# An antibody Fv against the strand face of a HicA toxin

The target, a bacterial HicA family toxin from a type II toxin-antitoxin system, poses a problem of mixed chemistry. Its strands expose small and branched hydrophobic side chains alongside arginines and a lysine, and an adjoining loop adds a leucine. A binder has to cover the nonpolar surface without leaving those positive charges cut off from both water and a partner.

Target sequence: MARLKPLPFREIKRRLELKGFVEASQRGSHVKFIRRSLTSIDTVVVPKKTEVPVGTLRSILSQAHIRPEDWDRLE

Starting Fv: VH: QITLKESGPTLVKPTQTLTLTCTVSGFSLTSYLVNWIRQPPGKALEWLGVIDHEGGTLYNAAFMSRLTITKDNSKNQVVLTMNNMDPVDTATYYCARALNPLLWRGLDYWGQGTLVTVSS VL: DIQMTQSPSSLSASVGDRVTITCKASQDIDDFLAWYQQKPGKAPKLLIYDADKRETGVPDRFSGSGYGTDFTFTISSLQPEDIATYFCQQAYRSLWTFGQGTKLEIK

Structure prediction before any mutation:
Amino acid sequence: MARLKPLPFREIKRRLELKGFVEASQRGSHVKFIRRSLTSIDTVVVPKKTEVPVGTLRSILSQAHIRPEDWDRLE
Amino acid sequence: QITLKESGPTLVKPTQTLTLTCTVSGFSLTSYLVNWIRQPPGKALEWLGVIDHEGGTLYNAAFMSRLTITKDNSKNQVVLTMNNMDPVDTATYYCARALNPLLWRGLDYWGQGTLVTVSS
Amino acid sequence: DIQMTQSPSSLSASVGDRVTITCKASQDIDDFLAWYQQKPGKAPKLLIYDADKRETGVPDRFSGSGYGTDFTFTISSLQPEDIATYFCQQAYRSLWTFGQGTKLEIK
Repeated sequence: MARLKPLPFREIKRRLELKGFVEASQRGSHVKFIRRSLTSIDTVVVPKKTEVPVGTLRSILSQAHIRPEDWDRLE
Repeated sequence: QITLKESGPTLVKPTQTLTLTCTVSGFSLTSYLVNWIRQPPGKALEWLGVIDHEGGTLYNAAFMSRLTITKDNSKNQVVLTMNNMDPVDTATYYCARALNPLLWRGLDYWGQGTLVTVSS
Repeated sequence: DIQMTQSPSSLSASVGDRVTITCKASQDIDDFLAWYQQKPGKAPKLLIYDADKRETGVPDRFSGSGYGTDFTFTISSLQPEDIATYFCQQAYRSLWTFGQGTKLEIK
């Protein structure tokens, strides 16, 4: 059973990349990641912080369509 | 050096099937997407379809009943087949590469285009 | 389908003028917008991608901006060689729709 913890940007980026996302752009302190097929696109925006709080991380996982249990296995 | 070049018949009769071949160089079809676009004389660009690095295809709904895109990775060729040609299909046809691989930010390299005329 | 509407459809300007062309998407396309230049008898050339990033080798006078549905393409100081038709294109969804084009002429 996965439990979300605050994480630094670098670890969030690493896990998103393992799930097929790529870094697309950055605007200020926010970085956009994209996972795309011919028929679909998932877009997620991640703050570039040393600690991203659980509430923001929950939103990130929802945008990325990643279940918390699958996320936790990427540790 | 990255290049794309369209070749095939320049004149087609109504009801006939158009076959155009895009020959690519300087990149691998296993890593990039190739699109087909047409432009009727004096008119806007019209996207026809795409074939991706794995051979998956997607077509413009307006053409999907008569359009097929295939490729041969070893020959560096992408082939457009369009059935039941009509005089309104007269246009310059282009193949173009999409930016690699996941972001599709536009068409960074285009062929020179080939004019296809459909008339009796 | 995502429709791309450009304005104006044509314009005339003098060398050295600032030229602005707009493109509106019928749906939110984030920043997945490209601008192309097409000179007579030639294939289009990519100038701007991701709404505001210049392609390699494109002069500094060309720029883009925008996000979501409203996008702007700017030539800061028009040059004689900039006579062309300019197209926007969304690269967000599968149909990769183009705007109808803006024909630019120099007085």

Every structure and outcome here is a model's prediction, and none comes from an experiment. Numbering runs sequentially along each chain and follows no antibody scheme. Binder residues carry VH or VL, and residues without a prefix belong to the target.

In the starting model, CDR-H3 lies across the strands. VH L102 touches V22, VH L103 covers V22, A24 and I34, VH W104 rests against R36, and VH R105 hydrogen-bonds to the A24 backbone. VH D52 and VH L58 meet the loop residue L38. VL F32 sits on I34 and I41, VL Y92 also meets I41, and the backbone of VL A91 hydrogen-bonds to R36. VL D30 and VL D31 form salt bridges with K32, as VL D52 does with R27.

Each mutant is made from, and compared with, the best design so far, called the parent sequence.

## The heavy chain around L38 and A24

The predicted effect of VH L58M/VL K53L on binding is about neutral, and the parent sequence stays. In CDR-H2, methionine lies against L38 as leucine did, a conservative exchange of nonpolar side chains. In CDR-L2, the lysine only grazed S25 and its replacement has no lasting contact, so there seems little to lose.

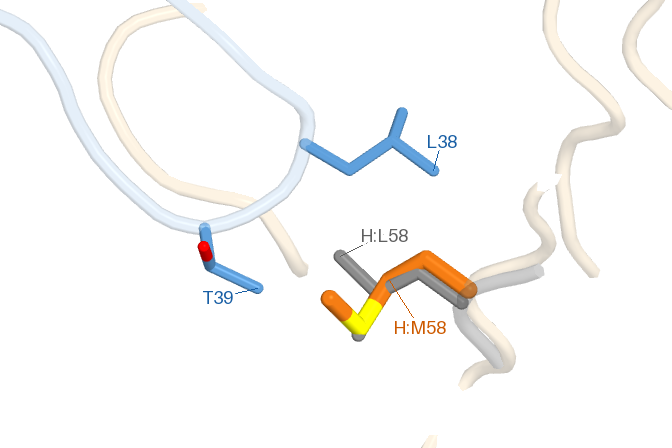
VH L58M is shown near L38 and T39, with the old side chain gray, the new one orange and target residues blue. Each close-up shows one of several predicted models, with close polar atoms joined by dashes; the text goes by what most predictions agree on, which may be fewer bonds.

Due to VH G56D/VH L99K, the modelled interaction is reinforced, and both substitutions enter the parent sequence. VH position 56 in CDR-H2 only brushes L38 before and after, while VH position 99 in CDR-H3 has no regular partner on the target. The contacts at these positions do not explain the gain.

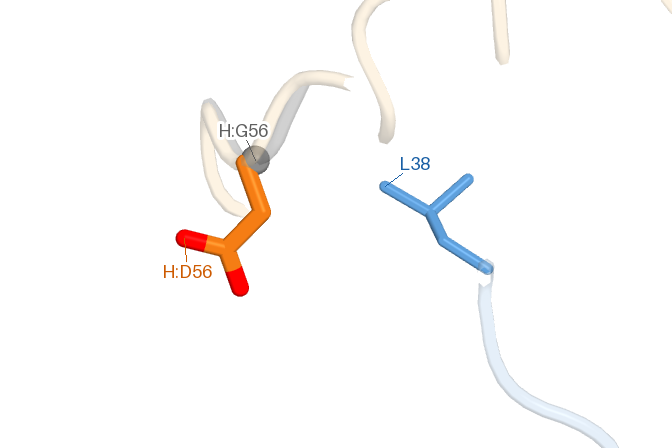
VH G56D is shown beside target L38.

Here VH L58A/VH R105Y is examined. Predicted binding is greatly diminished, and the mutant is dropped. The alanine still reaches L38, but the tyrosine in CDR-H3 gives up the arginine's hydrogen bond to the A24 backbone and merely skims R36. That bond is a plausible cause, although the smaller surface offered to L38 may also matter.

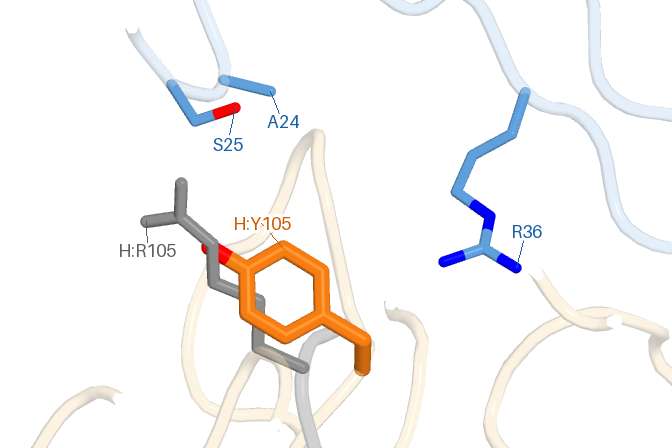
VH R105Y is shown with target A24, S25 and R36.

## The basic residues and the junction of VH and VL

According to the prediction, VH W104D/VL D31Q makes the binder far worse at holding the target. In the current parent sequence, VH W104 spans R36, S37 and L38, and VL D31 in CDR-L1 pairs with R27 and K32. The mutant cannot be placed reliably and is discarded. It removes a broad aromatic surface and a complementary charge together, and either loss could be responsible.

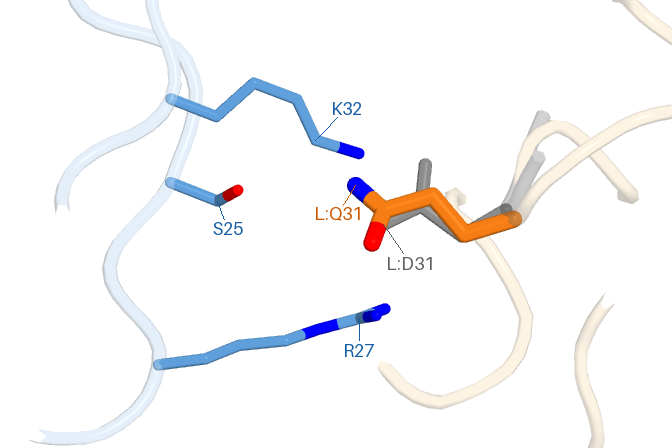
VL D31Q, laid onto the parent's pose, is shown with target S25, R27 and K32.

The computed effect of VH A98Y/VL A91N on binding is favorable, and both are carried forward. VH position 98 in CDR-H3 makes no persistent target contact with either side chain. VL position 91 in CDR-L3 keeps its hydrogen bond to R36, which uses the binder's backbone. Better support of the loops is conceivable, but these contacts reveal no cause.

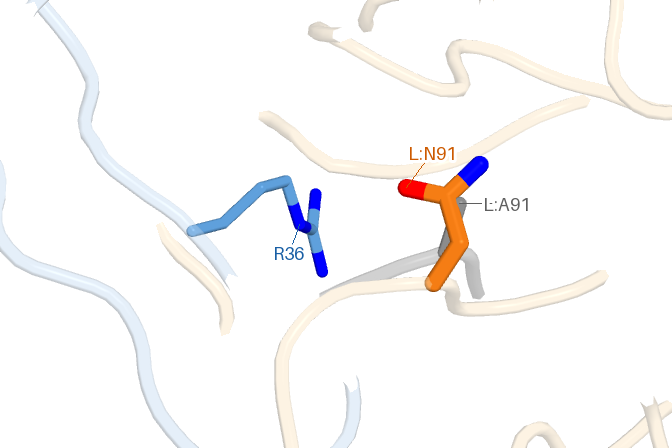
VL A91N is shown next to target R36.

Due to VH V50L/VL F32Y, the predicted interaction is severely undermined, so the parent sequence stands. VH V50 in CDR-H2 was at the fringe of L38, while VL F32 in CDR-L1 lay on I34 and I41. The mutant has no dependable pose. A hydroxyl may be costly to bury against isoleucines, or the larger leucine may crowd its neighbours.

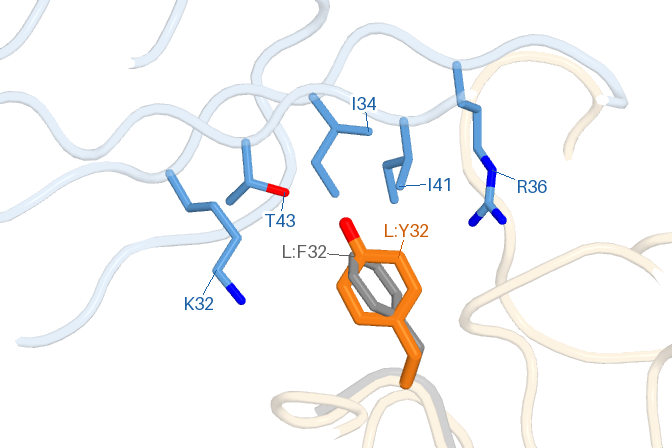
VL F32Y, laid onto the parent's pose, is shown with target K32, I34, R36, I41 and T43.

With VH E54S/VL W96L, modelled binding is enhanced, and this mutant becomes the parent sequence. VH position 54 in CDR-H2 has no stable contact before or after. In CDR-L3, leucine gives up the tryptophan's marginal contact with R36 and L38, and VH L58 also comes away from L38. These losses do not account for an improvement, but they suggest that the VH L58 contact is dispensable.

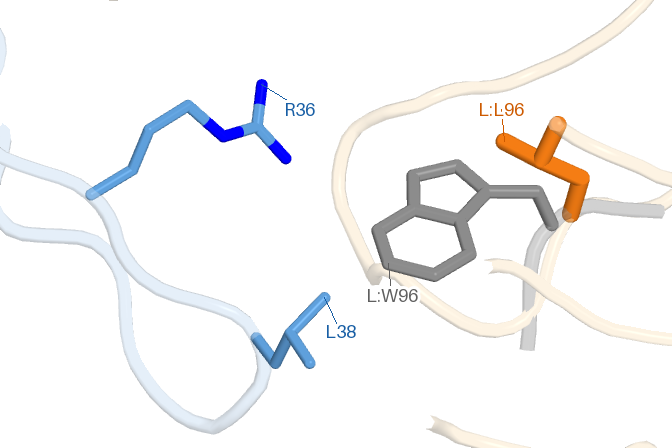
VL W96L is shown with target R36 and L38.

## CDR-H3 on the strands

According to the prediction, VH L103S/VH W104F leaves the binder much less able to hold the target, and it is not kept. Serine retains I34 but loses the leucine's reach to V22 and A24. Phenylalanine stays on R36 and S37 and releases L38, which VH V50 and VH L58 now touch. Uncovering the nonpolar patch looks the likelier cost, though this mutant cannot separate the substitutions.

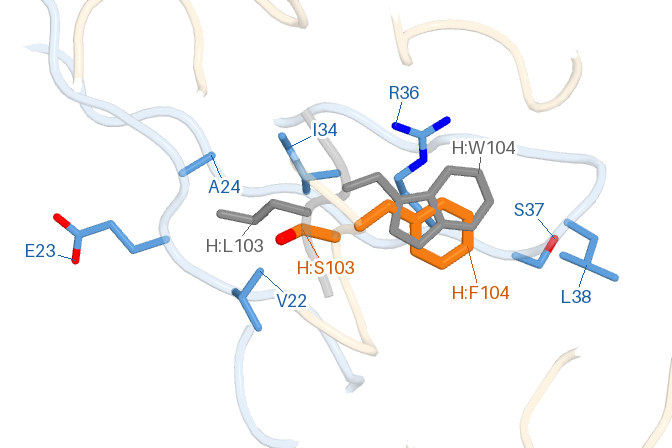
VH L103S/VH W104F is shown with target V22, E23, A24, I34, R36, S37 and L38.

The expected effect of VH L103K/VL F32T on binding is strongly detrimental, and neither is retained. In the parent sequence, the leucine and phenylalanine meet over I34 and together cover the surface from V22 to I41. No convincing pose emerges for the mutant. A charged side chain and a short polar one are presumably poor cover for this hydrophobic strip.

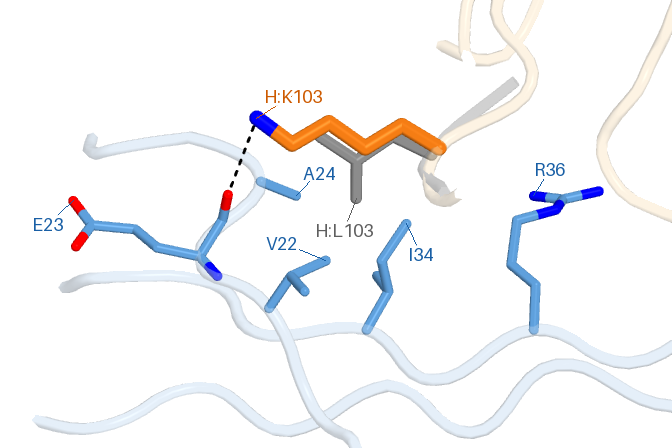
VH L103K is shown with target V22, E23, A24, I34 and R36.

Due to VH W104E/VH R105L, the computed interaction is greatly weakened, and the parent sequence stays. Glutamate lies against R36 and forms a salt bridge with it, but loses S37 and L38, while leucine forfeits the hydrogen bond to A24. Elsewhere, VH L58 regains L38 and the VH L103 backbone bonds to R36. These additions apparently cannot repay the losses. Both replacements of VH R105 lose the A24 bond and fare badly, although each has a companion substitution.

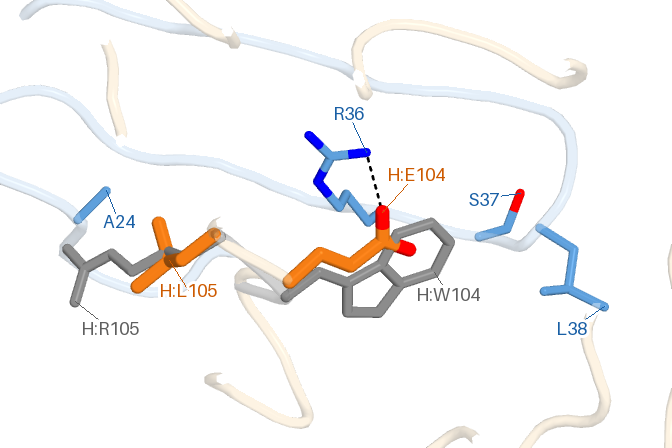
VH W104E/VH R105L is shown with target A24, R36, S37 and L38.

Here the mutant is VH L33F/VH L103D. Predicted binding is sharply diminished, and the pair is set aside. VH L33 in CDR-H1 only grazed L38, whereas VH L103 covered V22, A24 and I34. The new pose is too uncertain to read. Burying a carboxylate on that patch would strip its water without supplying a counter-charge, though the bulkier phenylalanine may contribute too.

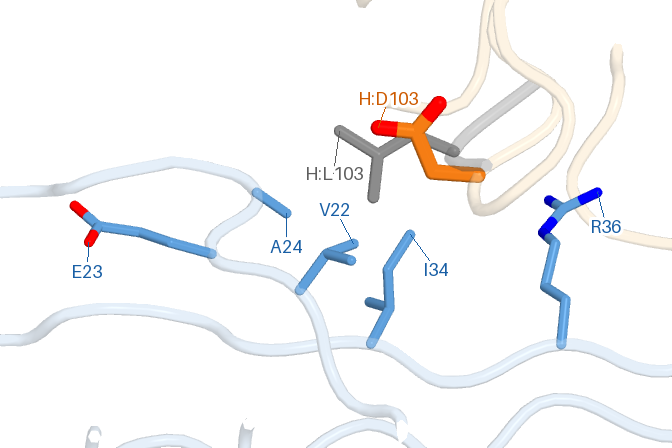
VH L103D is shown with target V22, E23, A24, I34 and R36.

## The light chain facing R27 and K32

In the model, VH D52V/VL D31Y makes the binder far worse at holding the target, and it is rejected. VH D52 in CDR-H2 lay against L38, and VL D31 bridged R27 and K32. The mutant has no trustworthy placement. Tyrosine, like glutamine earlier, cannot form those salt bridges, which points to a need for acid at VL position 31 without proving it.

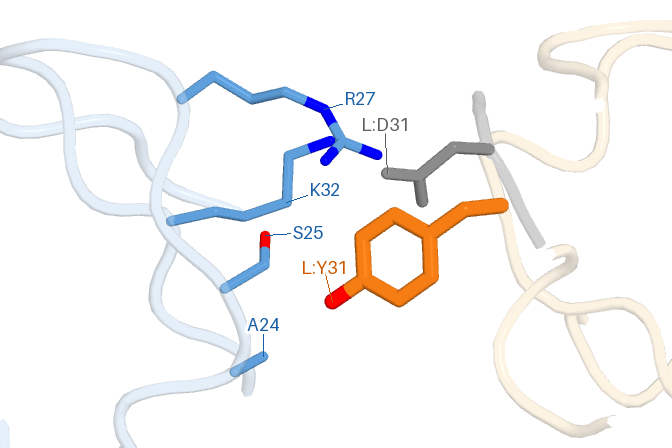
VL D31Y is shown with target A24, S25, R27 and K32.

The predicted effect of VL D52S/VL K53D on binding is roughly neutral, leaving the parent sequence in place. In CDR-L2, serine reduces a salt bridge with R27 to a glancing contact. Next door, a lysine that sat close to the like charge of R27 becomes an aspartate with no settled partner. Lost attraction and relieved repulsion may cancel, or neither may matter much.

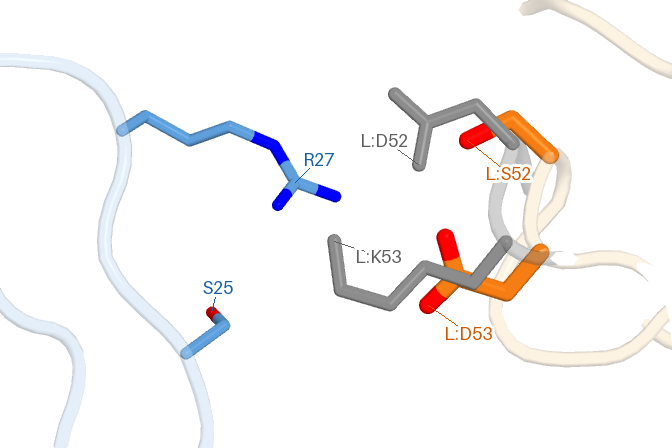
VL D52S/VL K53D is shown with target S25 and R27.

## The surface around I34 and R36

Due to VH T57W/VH L103M, the modelled interaction is undermined, and the mutant is not adopted. VH position 57 in CDR-H2 remains at the edge of L38, even as tryptophan. Methionine keeps V22 and A24 but loses I34. The setback is smaller than in mutants with a polar VH residue 103, suggesting suitable chemistry with a poorer shape, although the tryptophan could share the blame.

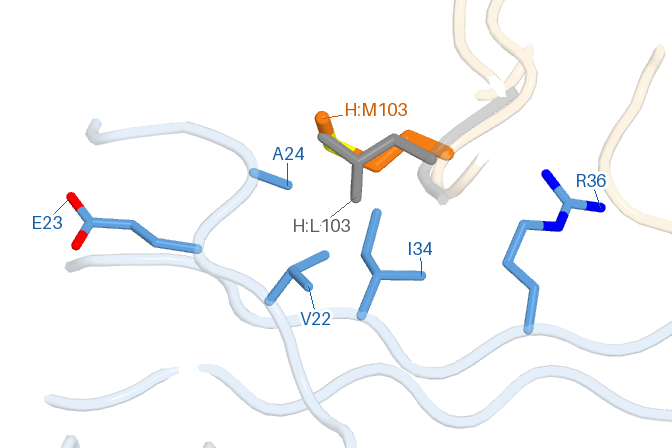
VH L103M is shown with target V22, E23, A24, I34 and R36.

With VH L103S/VL F32E, computed binding is greatly diminished, and the parent sequence is unchanged. The hydrophobic side chains that flanked I34 become polar, and the model finds no reliable arrangement. The nearby basic residues apparently do not make up for placing an acid where the phenylalanine faced I34 and I41, though the serine alone might explain the loss.

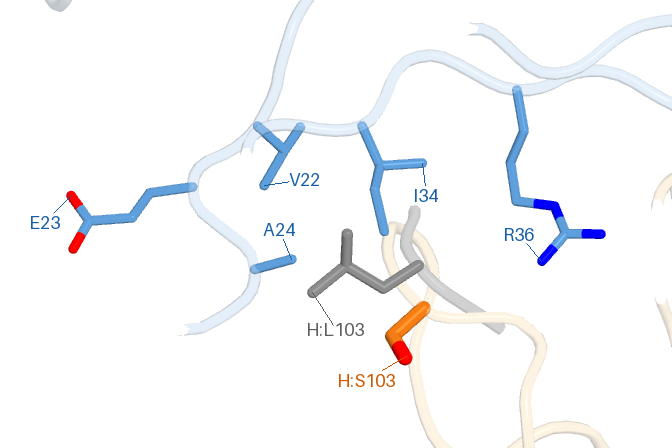
VH L103S, laid onto the parent's pose, is shown with target V22, E23, A24, I34 and R36.

According to the prediction, VH W104F/VL N91A makes the binder about as good at holding the target as before, and it is not carried forward. Phenylalanine again covers R36 and S37 while VH V50 and VH L58 take over L38. The restored alanine keeps the backbone bond to R36. This tolerance implicates the serine in the earlier VH L103S/VH W104F loss, and suggests that VL N91 is not essential.

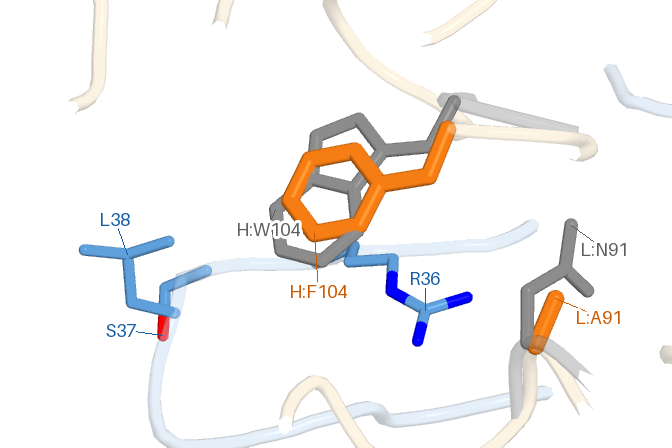
VH W104F/VL N91A is shown with target R36, S37 and L38.

The modelled effect of VH D56S/VH L103I on binding is about neutral, so the parent sequence remains. Serine brushes L38 as the aspartate did. Isoleucine preserves the leucine's contacts with V22, A24 and I34, consistent with a patch that suits a branched aliphatic side chain of this size.

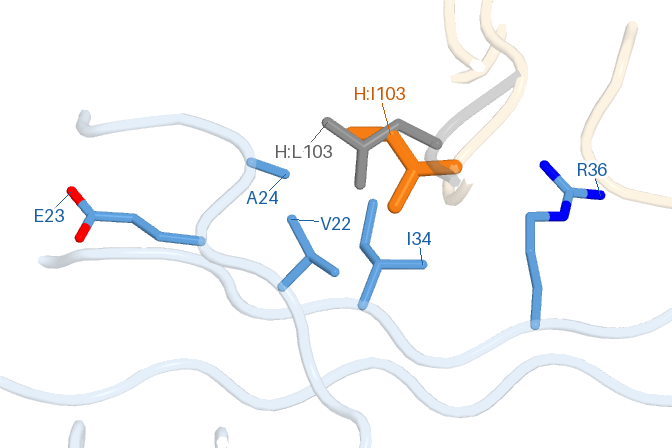
VH L103I is shown with target V22, E23, A24, I34 and R36.

## The whole interface

The best design carries VH E54S/G56D/A98Y/L99K and VL A91N/W96L.

Final Fv: VH: QITLKESGPTLVKPTQTLTLTCTVSGFSLTSYLVNWIRQPPGKALEWLGVIDHSGDTLYNAAFMSRLTITKDNSKNQVVLTMNNMDPVDTATYYCARYKNPLLWRGLDYWGQGTLVTVSS VL: DIQMTQSPSSLSASVGDRVTITCKASQDIDDFLAWYQQKPGKAPKLLIYDADKRETGVPDRFSGSGYGTDFTFTISSLQPEDIATYFCQQNYRSLLTFGQGTKLEIK

It is predicted to bind far better than the starting design, with moderate confidence in its interface. The substitutions arrive in pairs, and none of the new side chains makes a firm target contact, so their benefit is probably indirect. Compared with the start, VH W104 extends to S37 and L38, VL D31 also reaches R27, and the VL Y92 backbone bonds to R36. VL S94 now rests on L38 and hydrogen-bonds to its backbone.

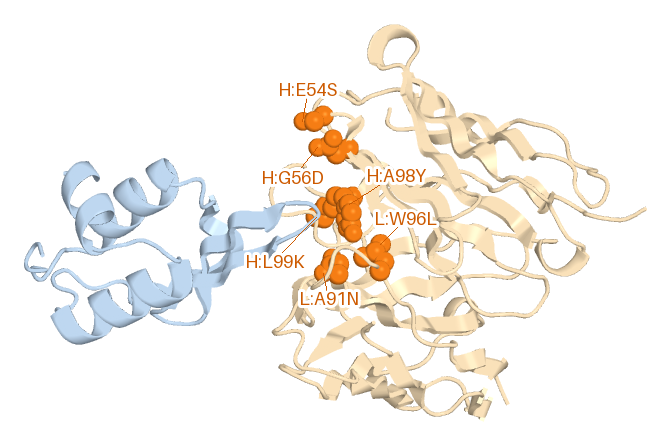
The final complex is shown with the target pale blue, the binder pale orange and the side chains that differ from the start as orange spheres.

The predictions favor a hydrophobic centre with polar partners around it, though each preference is inferred from paired substitutions. The centre takes leucine or isoleucine at VH 103 over V22, A24 and I34, phenylalanine at VL 32 over I34 and I41, and tryptophan or phenylalanine at VH 104 along R36. Around it, they favor arginine at VH 105 for the A24 backbone and aspartate at VL 31 for R27 and K32. There is more latitude at VH 56, VH 58, VL 52 and VL 53.

The changes to avoid are polar or charged residues at VH 103, hydroxyl-bearing or acidic residues at VL 32, and loss of VH R105 or VL D31. The predictions also disfavor trading the ring at VH 104 for an acid, even when that acid gains a salt bridge.